# Tuning a two-helix minibinder against a flavin reductase

The target is a flavin reductase family protein from Gaiella sp., or possibly one domain of it.

Target sequence: MPIERQAFFDVMASFPSGVAIVTTTTADGVPRGLTTTAVCSVSADPPTVLVCVDLASRTLAALRERRSFAVNFIGEGRSELCLLFASKARDKFAHVSWTASDSGLPLLHDDALAWAECSTLEELVVGDHVLLVALVEAGGVRPELEPPLMYYRRSWGVWSPAHEDTEPEPVRIREREVSGRDLLWRGAEF

The binder is a 64-residue miniprotein with two helices.

Starting design: NEELEALEMELEELLEQLKEFQEYLDDLKKKGDNGPNFKIVKAAIEDLEEEIAETIEEMREVAQ

Predicted starting complex, target first:
């Protein structure tokens, strides 16, 4: 017997993560995107990632048609941006800073710590999601040291290095800011 | 009616998302935050309100 659904969500919410926004375009060049925590580094040789996308996602058709996407790893202080891309709002890019990469993929350069431009190699439907296994063709990191946006037990957080003998920088964890929503599952689980 | 049930589920999700963004907007107002996050949340609310109106109209058409 599989685990109960709520128990499954509680278990998975206990795995802390960074937050990513996966971006692509329609055939007509219209940008699309979704927030996810379901990104995995699969292989270094060849450089391969996977992302999990909910079959109900409005971005999925564009992802399948274009067979390419960018993964934008989001910096601290941008939880509202990630909520927008996790929502069913249709015009997500209207008030968001983005630029097209050389291949035409939307990059969230002002908000991303790092990004990867990906070509889909394989698709695998598993239950209510599709796994997109992809080759990383290009990417970059911000040169300045910026902390990532963190997500843990349905709360937005900050990363802080351990400091045994020094007062740490104040840590801001936004407990219950995502009440009634499990953002862990939006891009991968919806 | 399966189509109507699907639209009802869609509407419930949109209303829940709208409520969440409205709570975030209220928090930003209390802080006096008028920066990029305020603009993002406000735009999301307006877009979701439009989506809700379209979904309700589609439900009326299906229910006829």
């Amino acid at each position: 017997m599989p685990i109960e659904r709520q128990a499954f969500f509680d278990v998975m919410a206990s795995f802390p993560s960074g937050v990513a926004i996966v971006t692509t375009t329609t055939a007509d060049g219209v940008p699309r995107g979704l927030t996810t925590t379901a990104v995995c580094s699969v292989s270094a040789d060849p450089p391969t990632v996977l992302v999990c996308v909910d079959l109900a996602s409005r971005t999925l058709a564009a992802l399948r048609e274009r067979r390419s996407f960018a993964v934008n790893f989001i910096g601290e202080g941008r939880s509202e941006l990630c909520l927008l891309f996790a929502s069913k709002a249709r015009d997500k890019f209207a008030h968001v800073s983005w630029t097209a990469s050389d291949s035409g993929l939307p990059l969230l350069h002002d908000d991303a710590l790092a990004w990867a431009e990906c070509s889909t190699l394989e698709e695998l439907v598993v239950g209510d999601h599709v796994l997109l296994v992809a080759l990383v063709e290009a990417g970059g990191v911000r040169p300045e040291l910026e902390p990532p946006l963190m997500y843990y037990r349905r709360s937005w957080g900050v990363w802080s290095p351990a400091h045994e003998d020094t007062e740490p920088e104040p840590v801001r964890i936004r407990e219950r800011e995502v009440s009634g929503r499990d953002l862990l599952w939006r891009g991968a689980e919806f | 009616n399966e189509e109507l049930e699907a639209l009802e589920m869609e509407l419930e999700e949109l209303l829940e998302q709208l409520k969440e963004f409205q709570e975030y907007l209220d928090d930003l107002k209390k802080k006096g935050d008028n920066g990029p996050n305020f603009k993002i949340v406000k735009a999301a609310i307006e877009d979701l309100e439009e989506e809700i109106a379209e979904t309700i109209e589609e439900m009326r058409e299906v229910a006829q």

The site spans the target's helical stretch from S79 to A86, the S87 to D91 loop and residues just beyond it, with R58, D111 and W156 nearby. It mixes exposed leucines with charged side chains.

Every structure and binding effect described here is a computational prediction, not a measurement. Each round applies one or more swaps to the incumbent, the best binder so far. We begin with a design that has no reliably predicted position on the target.

## Round 1: N37D

N37D, near the start of helix 2, is predicted to bind worse. It replaces a neutral amide with a negative charge of similar size. Neither version docks convincingly, so contacts cannot explain the drop. The starting design stays.

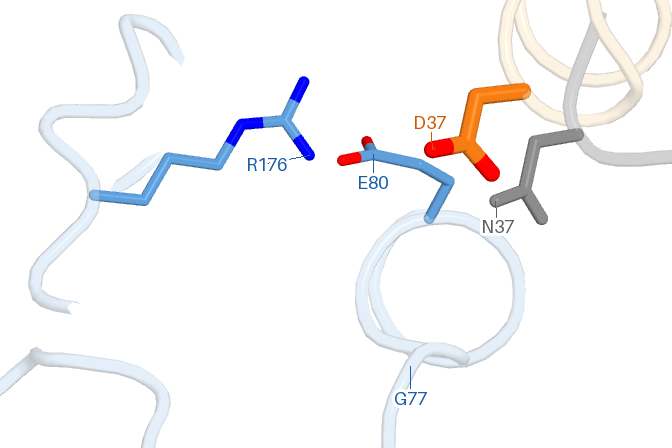
N37D with the target's G77, E80 and R176; in close-ups the old side chain is gray, the new one orange and the target's residues blue. Here and below, any dashes link polar atoms that lie close in one sampled model; the text counts only contacts that most of the models share.

## Round 2: E16D

E16D leaves predicted affinity about the same. The swap shortens an acidic side chain on helix 1, and the new aspartate finds no lasting partner on the target. It is not kept.

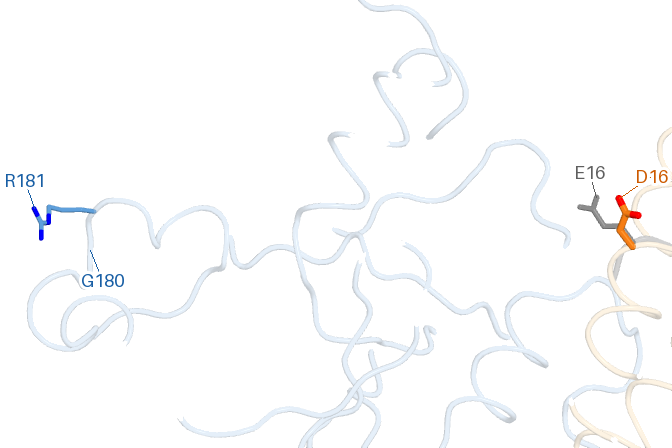
E16D with the target's G180 and R181.

## Round 3: L14I

With L14I, predicted affinity increases sharply. The binder now has a defined placement, with I14 on helix 1 resting against the target's K88. Lysine's hydrocarbon stem can make a good partner for a nonpolar side chain. Isoleucine branches closer to the backbone than leucine and may fit better here, though one contact hardly explains so large a gain. This design becomes the incumbent.

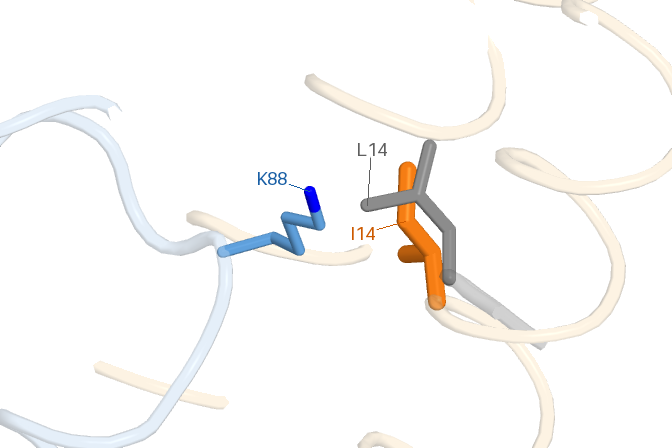
L14I with the target's K88.

## Round 4: P36R

P36R outperforms the incumbent in silico. The proline at the start of helix 2 made no consistent contact, whereas arginine reaches the target's D111 and forms a salt bridge. That charge pair probably outweighs the hydrogen bond lost between the binder's N37 and the backbone of the target's G77. R36 carries forward.

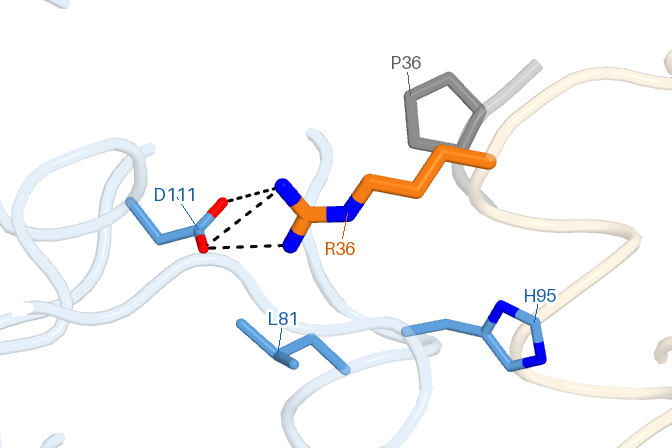
P36R with the target's L81, H95 and D111.

## Round 5: Y24A

Y24A makes little difference to predicted binding. The tyrosine on helix 1 lies against the target's E80, L83 and R174 and hydrogen-bonds to W156 and R174. Alanine gives all of that up, while the binder's L28 picks up contact with E80, perhaps compensating. A well-connected residue can evidently be dispensable in the model. With nothing gained, Y24 stays.

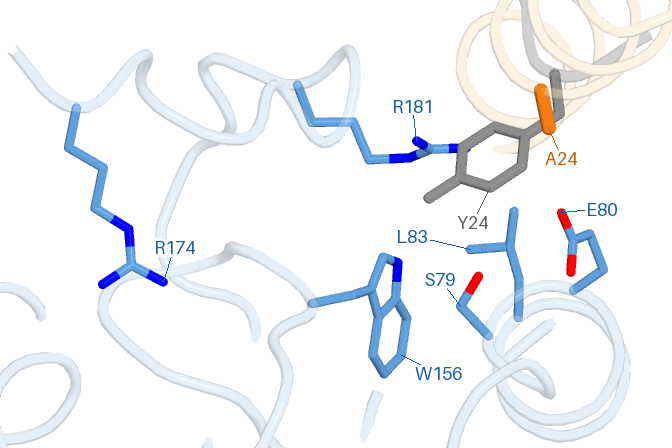
Y24A with the target's E80, L83, W156 and R174.

## Round 6: F21Y + Y24F + E54P

F21Y + Y24F + E54P underperforms badly in silico. The binder no longer settles into a dependable position. In the incumbent, F21 covers the target's L83, L84 and S87, Y24 hydrogen-bonds to W156 and R174, and E54 pairs with R90.

The swaps add a hydroxyl beside leucines, remove another from polar partners, and replace an acid with a helix-disrupting proline. Round 5 makes the lost hydroxyl a less likely culprit, but no swap is isolated. All are dropped.

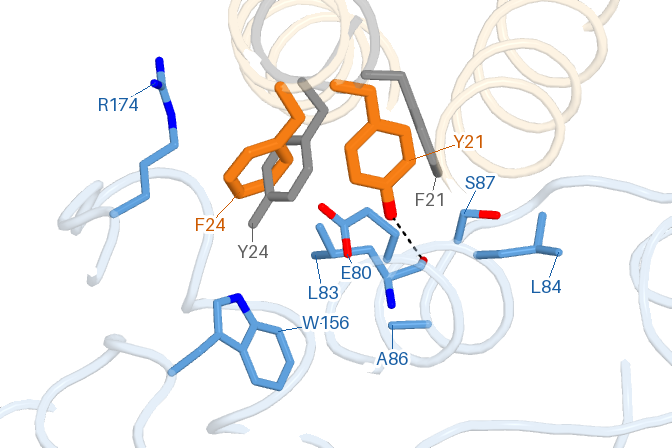
F21Y and Y24F with the target's E80, L83, L84, S87, W156 and R174.

## Round 7: A43G + E50M + E54D

A43G + E50M + E54D, all on helix 2, is predicted to bind better. Where A43 only grazed the target's H95, G43 hydrogen-bonds to it through the backbone. E50 had no regular partner, but M50 lies along the target's R90 and makes a backbone hydrogen bond to it. D54 preserves the salt bridge to R90.

The binder's D47 also gains contact and a hydrogen bond with H95, and its I40 meets the target's V96. Removing a methyl group may let the helix sit closer, though the credit belongs to the set. All three swaps enter the incumbent.

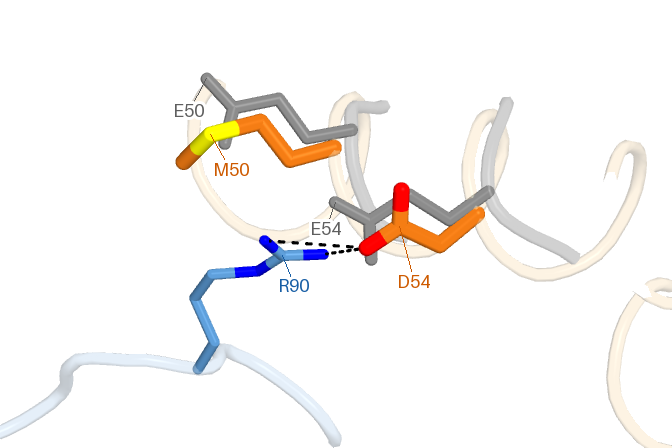
E50M and E54D with the target's R90.

## Round 8: K31R

Predicted affinity holds roughly level with K31R. The lysine at the end of helix 1 has no stable contact, and arginine merely brushes the target's E80. Opposite charges seem to offer little at such a glancing approach, and K31 remains.

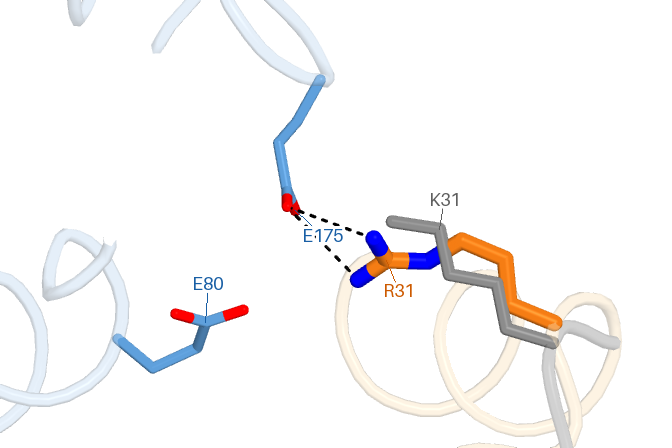
K31R with the target's E80 and E175.

## Round 9: G43S + D47H + L48V

G43S + D47H + L48V is expected to hurt a great deal. No convincing docked arrangement survives. The incumbent's D47 nestles among the target's A89, R90 and H95, hydrogen-bonding to H95 and the backbone of R90 and D91. Its G43 also bonds to H95, and its L48 touches K88.

Histidine cannot easily copy a carboxylate's bonding pattern, serine adds bulk, and valine shortens a nonpolar contact. Any of these could contribute, and the incumbent stands.

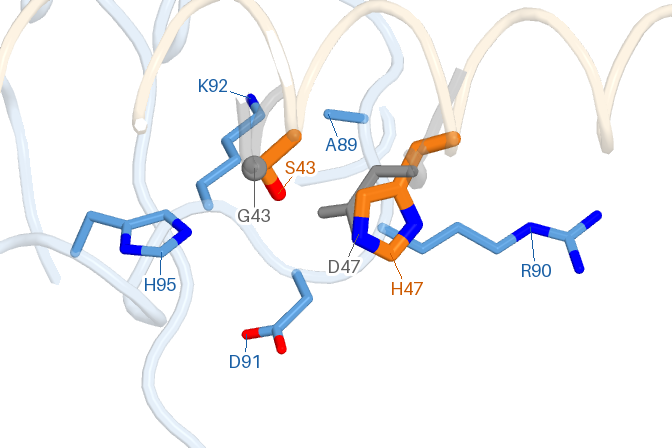
G43S and D47H with the target's A89, R90, D91, K92 and H95.

## Round 10: Q17R

Predicted affinity is lower with Q17R. Glutamine on helix 1 sits against the target's S87 and hydrogen-bonds to the K88 backbone. Arginine touches L83, S87 and F190 and bonds to the backbones of A86 and F190 instead. New salt bridges also join the binder's E10 and E13 to the target's K88 and R181, respectively. The original backbone bond may matter more than these additions. Q17 is retained.

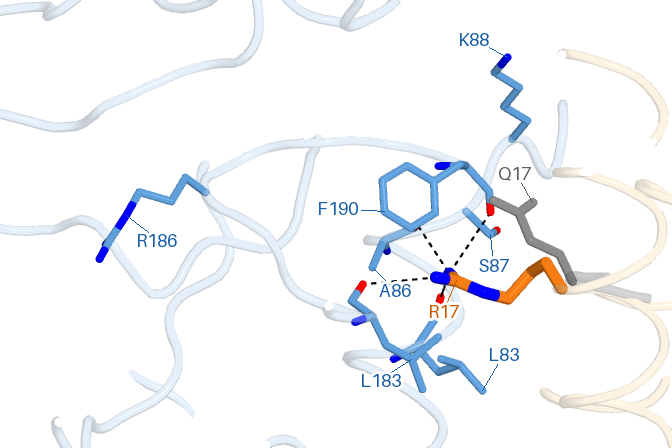
Q17R with the target's L83, A86, S87, K88 and F190.

## Round 11: L48F

L48F is predicted to bind far worse. Leucine on helix 2 leans on the target's K88, while phenylalanine meets S87 and A89 instead. Although the binder's L28 gains contact with E80, its I14, E20 and Y24 lose their respective contacts with K88, L83 and E80. The ring may be too bulky, pushing helix 1 out of place. Leucine stays.

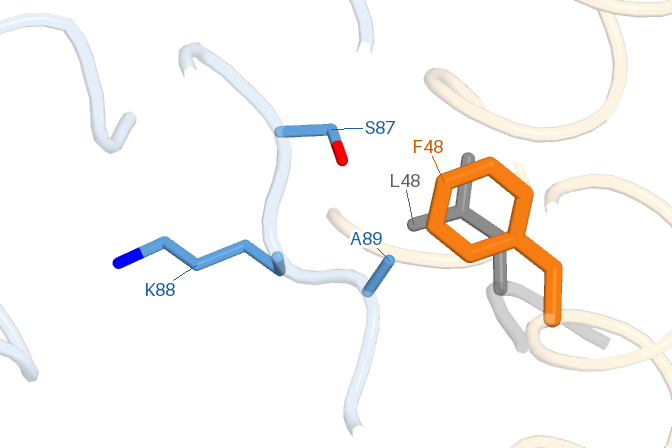
L48F with the target's S87, K88 and A89.

## Round 12: E23D

E23D neither helps nor hurts appreciably in silico. Neither acid at this helix 1 position engages the target consistently, so there is little for a shorter side chain to disturb. The incumbent is unchanged.

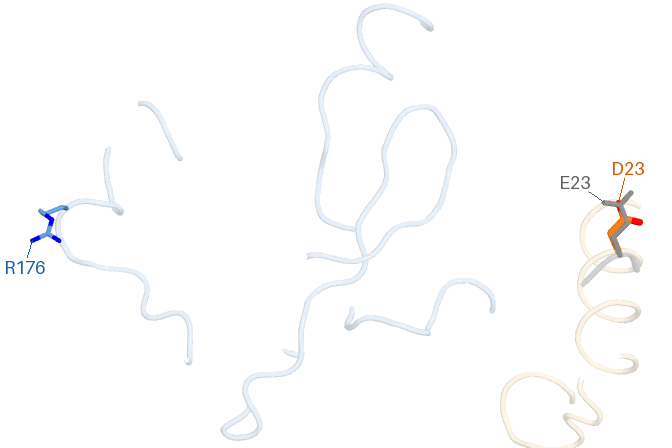
E23D with the target's R176.

## Round 13: E13D

After E13D, predicted affinity is essentially unchanged. Glutamate on helix 1 only skims the target's K88, whereas aspartate forms salt bridges with K88 and R181. Exposed charge pairs compete with water, which may be why these bring no clear return. The swap is left out.

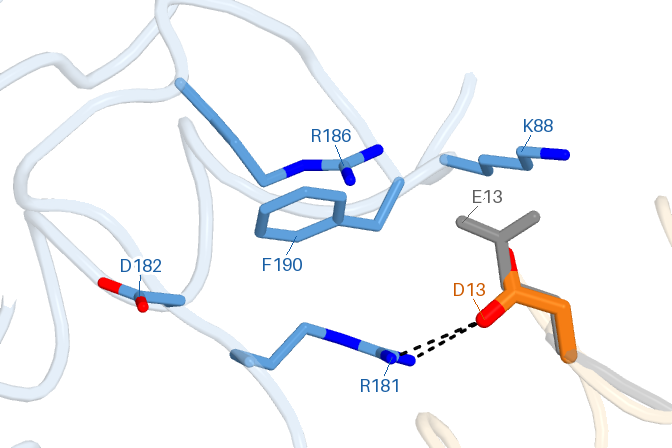
E13D with the target's K88 and R181.

## Round 14: Q17W

Q17W underperforms the incumbent in silico. Tryptophan spreads over the target's L83, A86, S87 and K88 but loses glutamine's hydrogen bond to the K88 backbone. Gains elsewhere, including a bond from the binder's E20 to the target's S179, do not make up the difference. As with arginine, a larger residue touches more and gives up that backbone bond, suggesting that a precise fit counts here. Glutamine keeps its place.

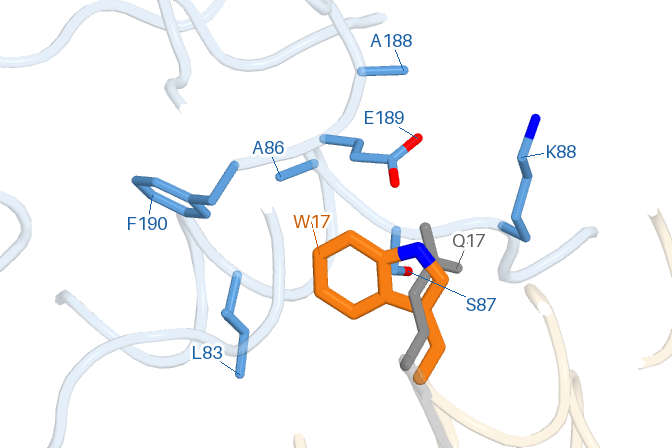
Q17W with the target's L83, A86, S87 and K88.

## Round 15: E23D + M50W + E51A

Predicted affinity decreases with E23D + M50W + E51A. D23 again sits idle. W50 loses methionine's hold on the target's R90, and A51 still touches R90 but cannot make glutamate's salt bridges to it and R58. The binder's D47 also loses its grip on R90.

Since E23D alone was neutral, the helix 2 swaps are the likelier cause, though their effects cannot be separated. None is kept.

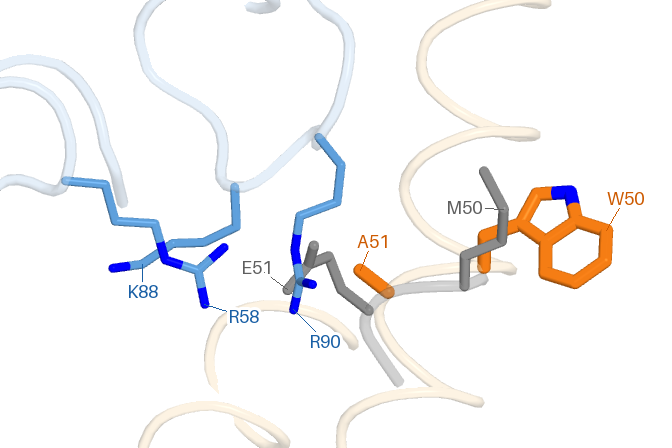
M50W and E51A with the target's R58, K88 and R90.

## Round 16: E10N + F21V + E23F

For E10N + F21V + E23F, all on helix 1, predicted affinity is much lower. N10 trades a salt bridge with the target's R58 for a hydrogen bond to K88. V21 reaches L83 but no longer L84 or S87, and F23 finds no partner. On helix 2, D47 and M50 lose hydrogen bonds to the target's R90.

Reduced nonpolar coverage and the missing charge pair are both plausible causes, but neither is tested alone. The incumbent holds.

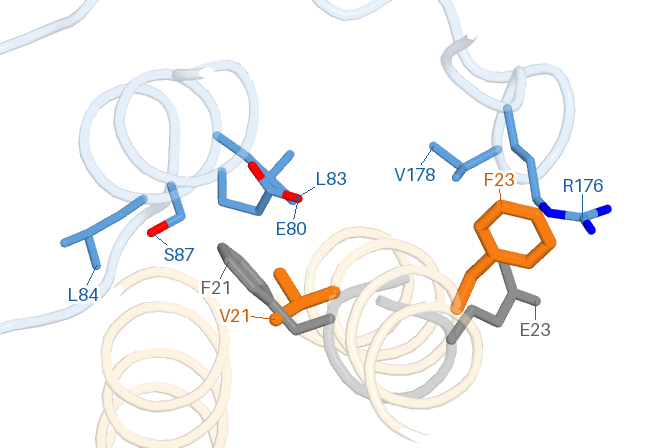
F21V and E23F with the target's E80, L83, L84, S87 and R176.

## Round 17: V41E

V41E is expected to hurt substantially. Valine on helix 2 rests against the target's E80. Glutamate keeps that contact but brings two negative charges together, and the binder's E20 and Y24 come away from the target's L83 and E80. Repulsion is the likely explanation, and V41 stays.

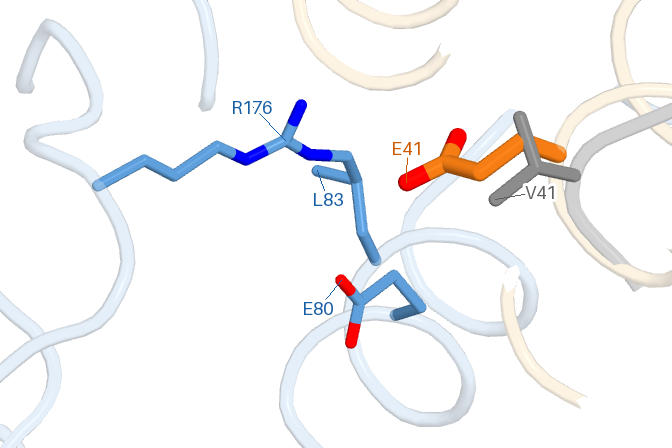
V41E with the target's E80 and L83.

## What this target wants

The best design comes from round 7 and carries L14I + P36R + A43G + E50M + E54D. It is predicted to bind far better than the start, with a confidently modelled interface.

Final design: NEELEALEMELEEILEQLKEFQEYLDDLKKKGDNGRNFKIVKGAIEDLEMEIADTIEEMREVAQ

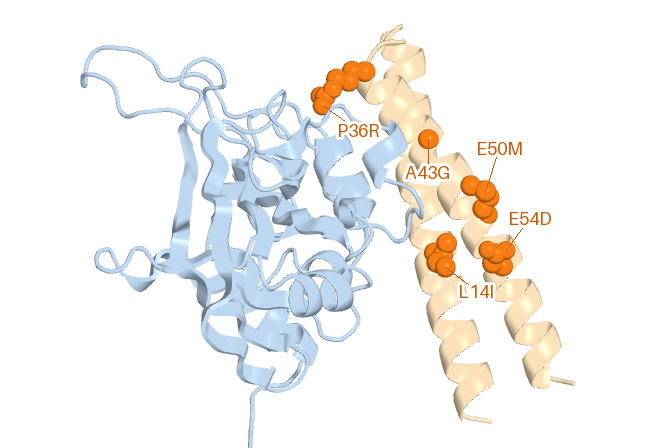
The final complex, with the target pale blue, the binder pale orange and side chains that differ from the start as orange spheres.

The predictions favor well-fitted nonpolar side chains in the middle of the site. The binder's I14 and L48 meet the target's K88, V41 meets E80, and F21 and I40 cover the patch around L84. Single swaps support positions 14, 41 and 48. F21 was changed only in combinations, and I40 never.

They also favor specific polar partners: glutamine at binder position 17 for the target's K88 backbone, and arginine at 36 for D111. Along helix 2, the favored arrangement has G43 and D47 at the target's H95, with D47, M50, E51 and D54 gathered around R90. The binder's E10 and E51 pair with the target's R58. These helix 2 and R58 preferences rest on grouped swaps.

In the models, the things to avoid are a negative charge at binder position 41, a bulky ring at 48, and larger residues at 17 that forfeit the backbone bond. Binder positions 13, 16, 23, 24 and 31 tolerate the single swaps tried, and extra contacts alone are no promise of higher predicted affinity.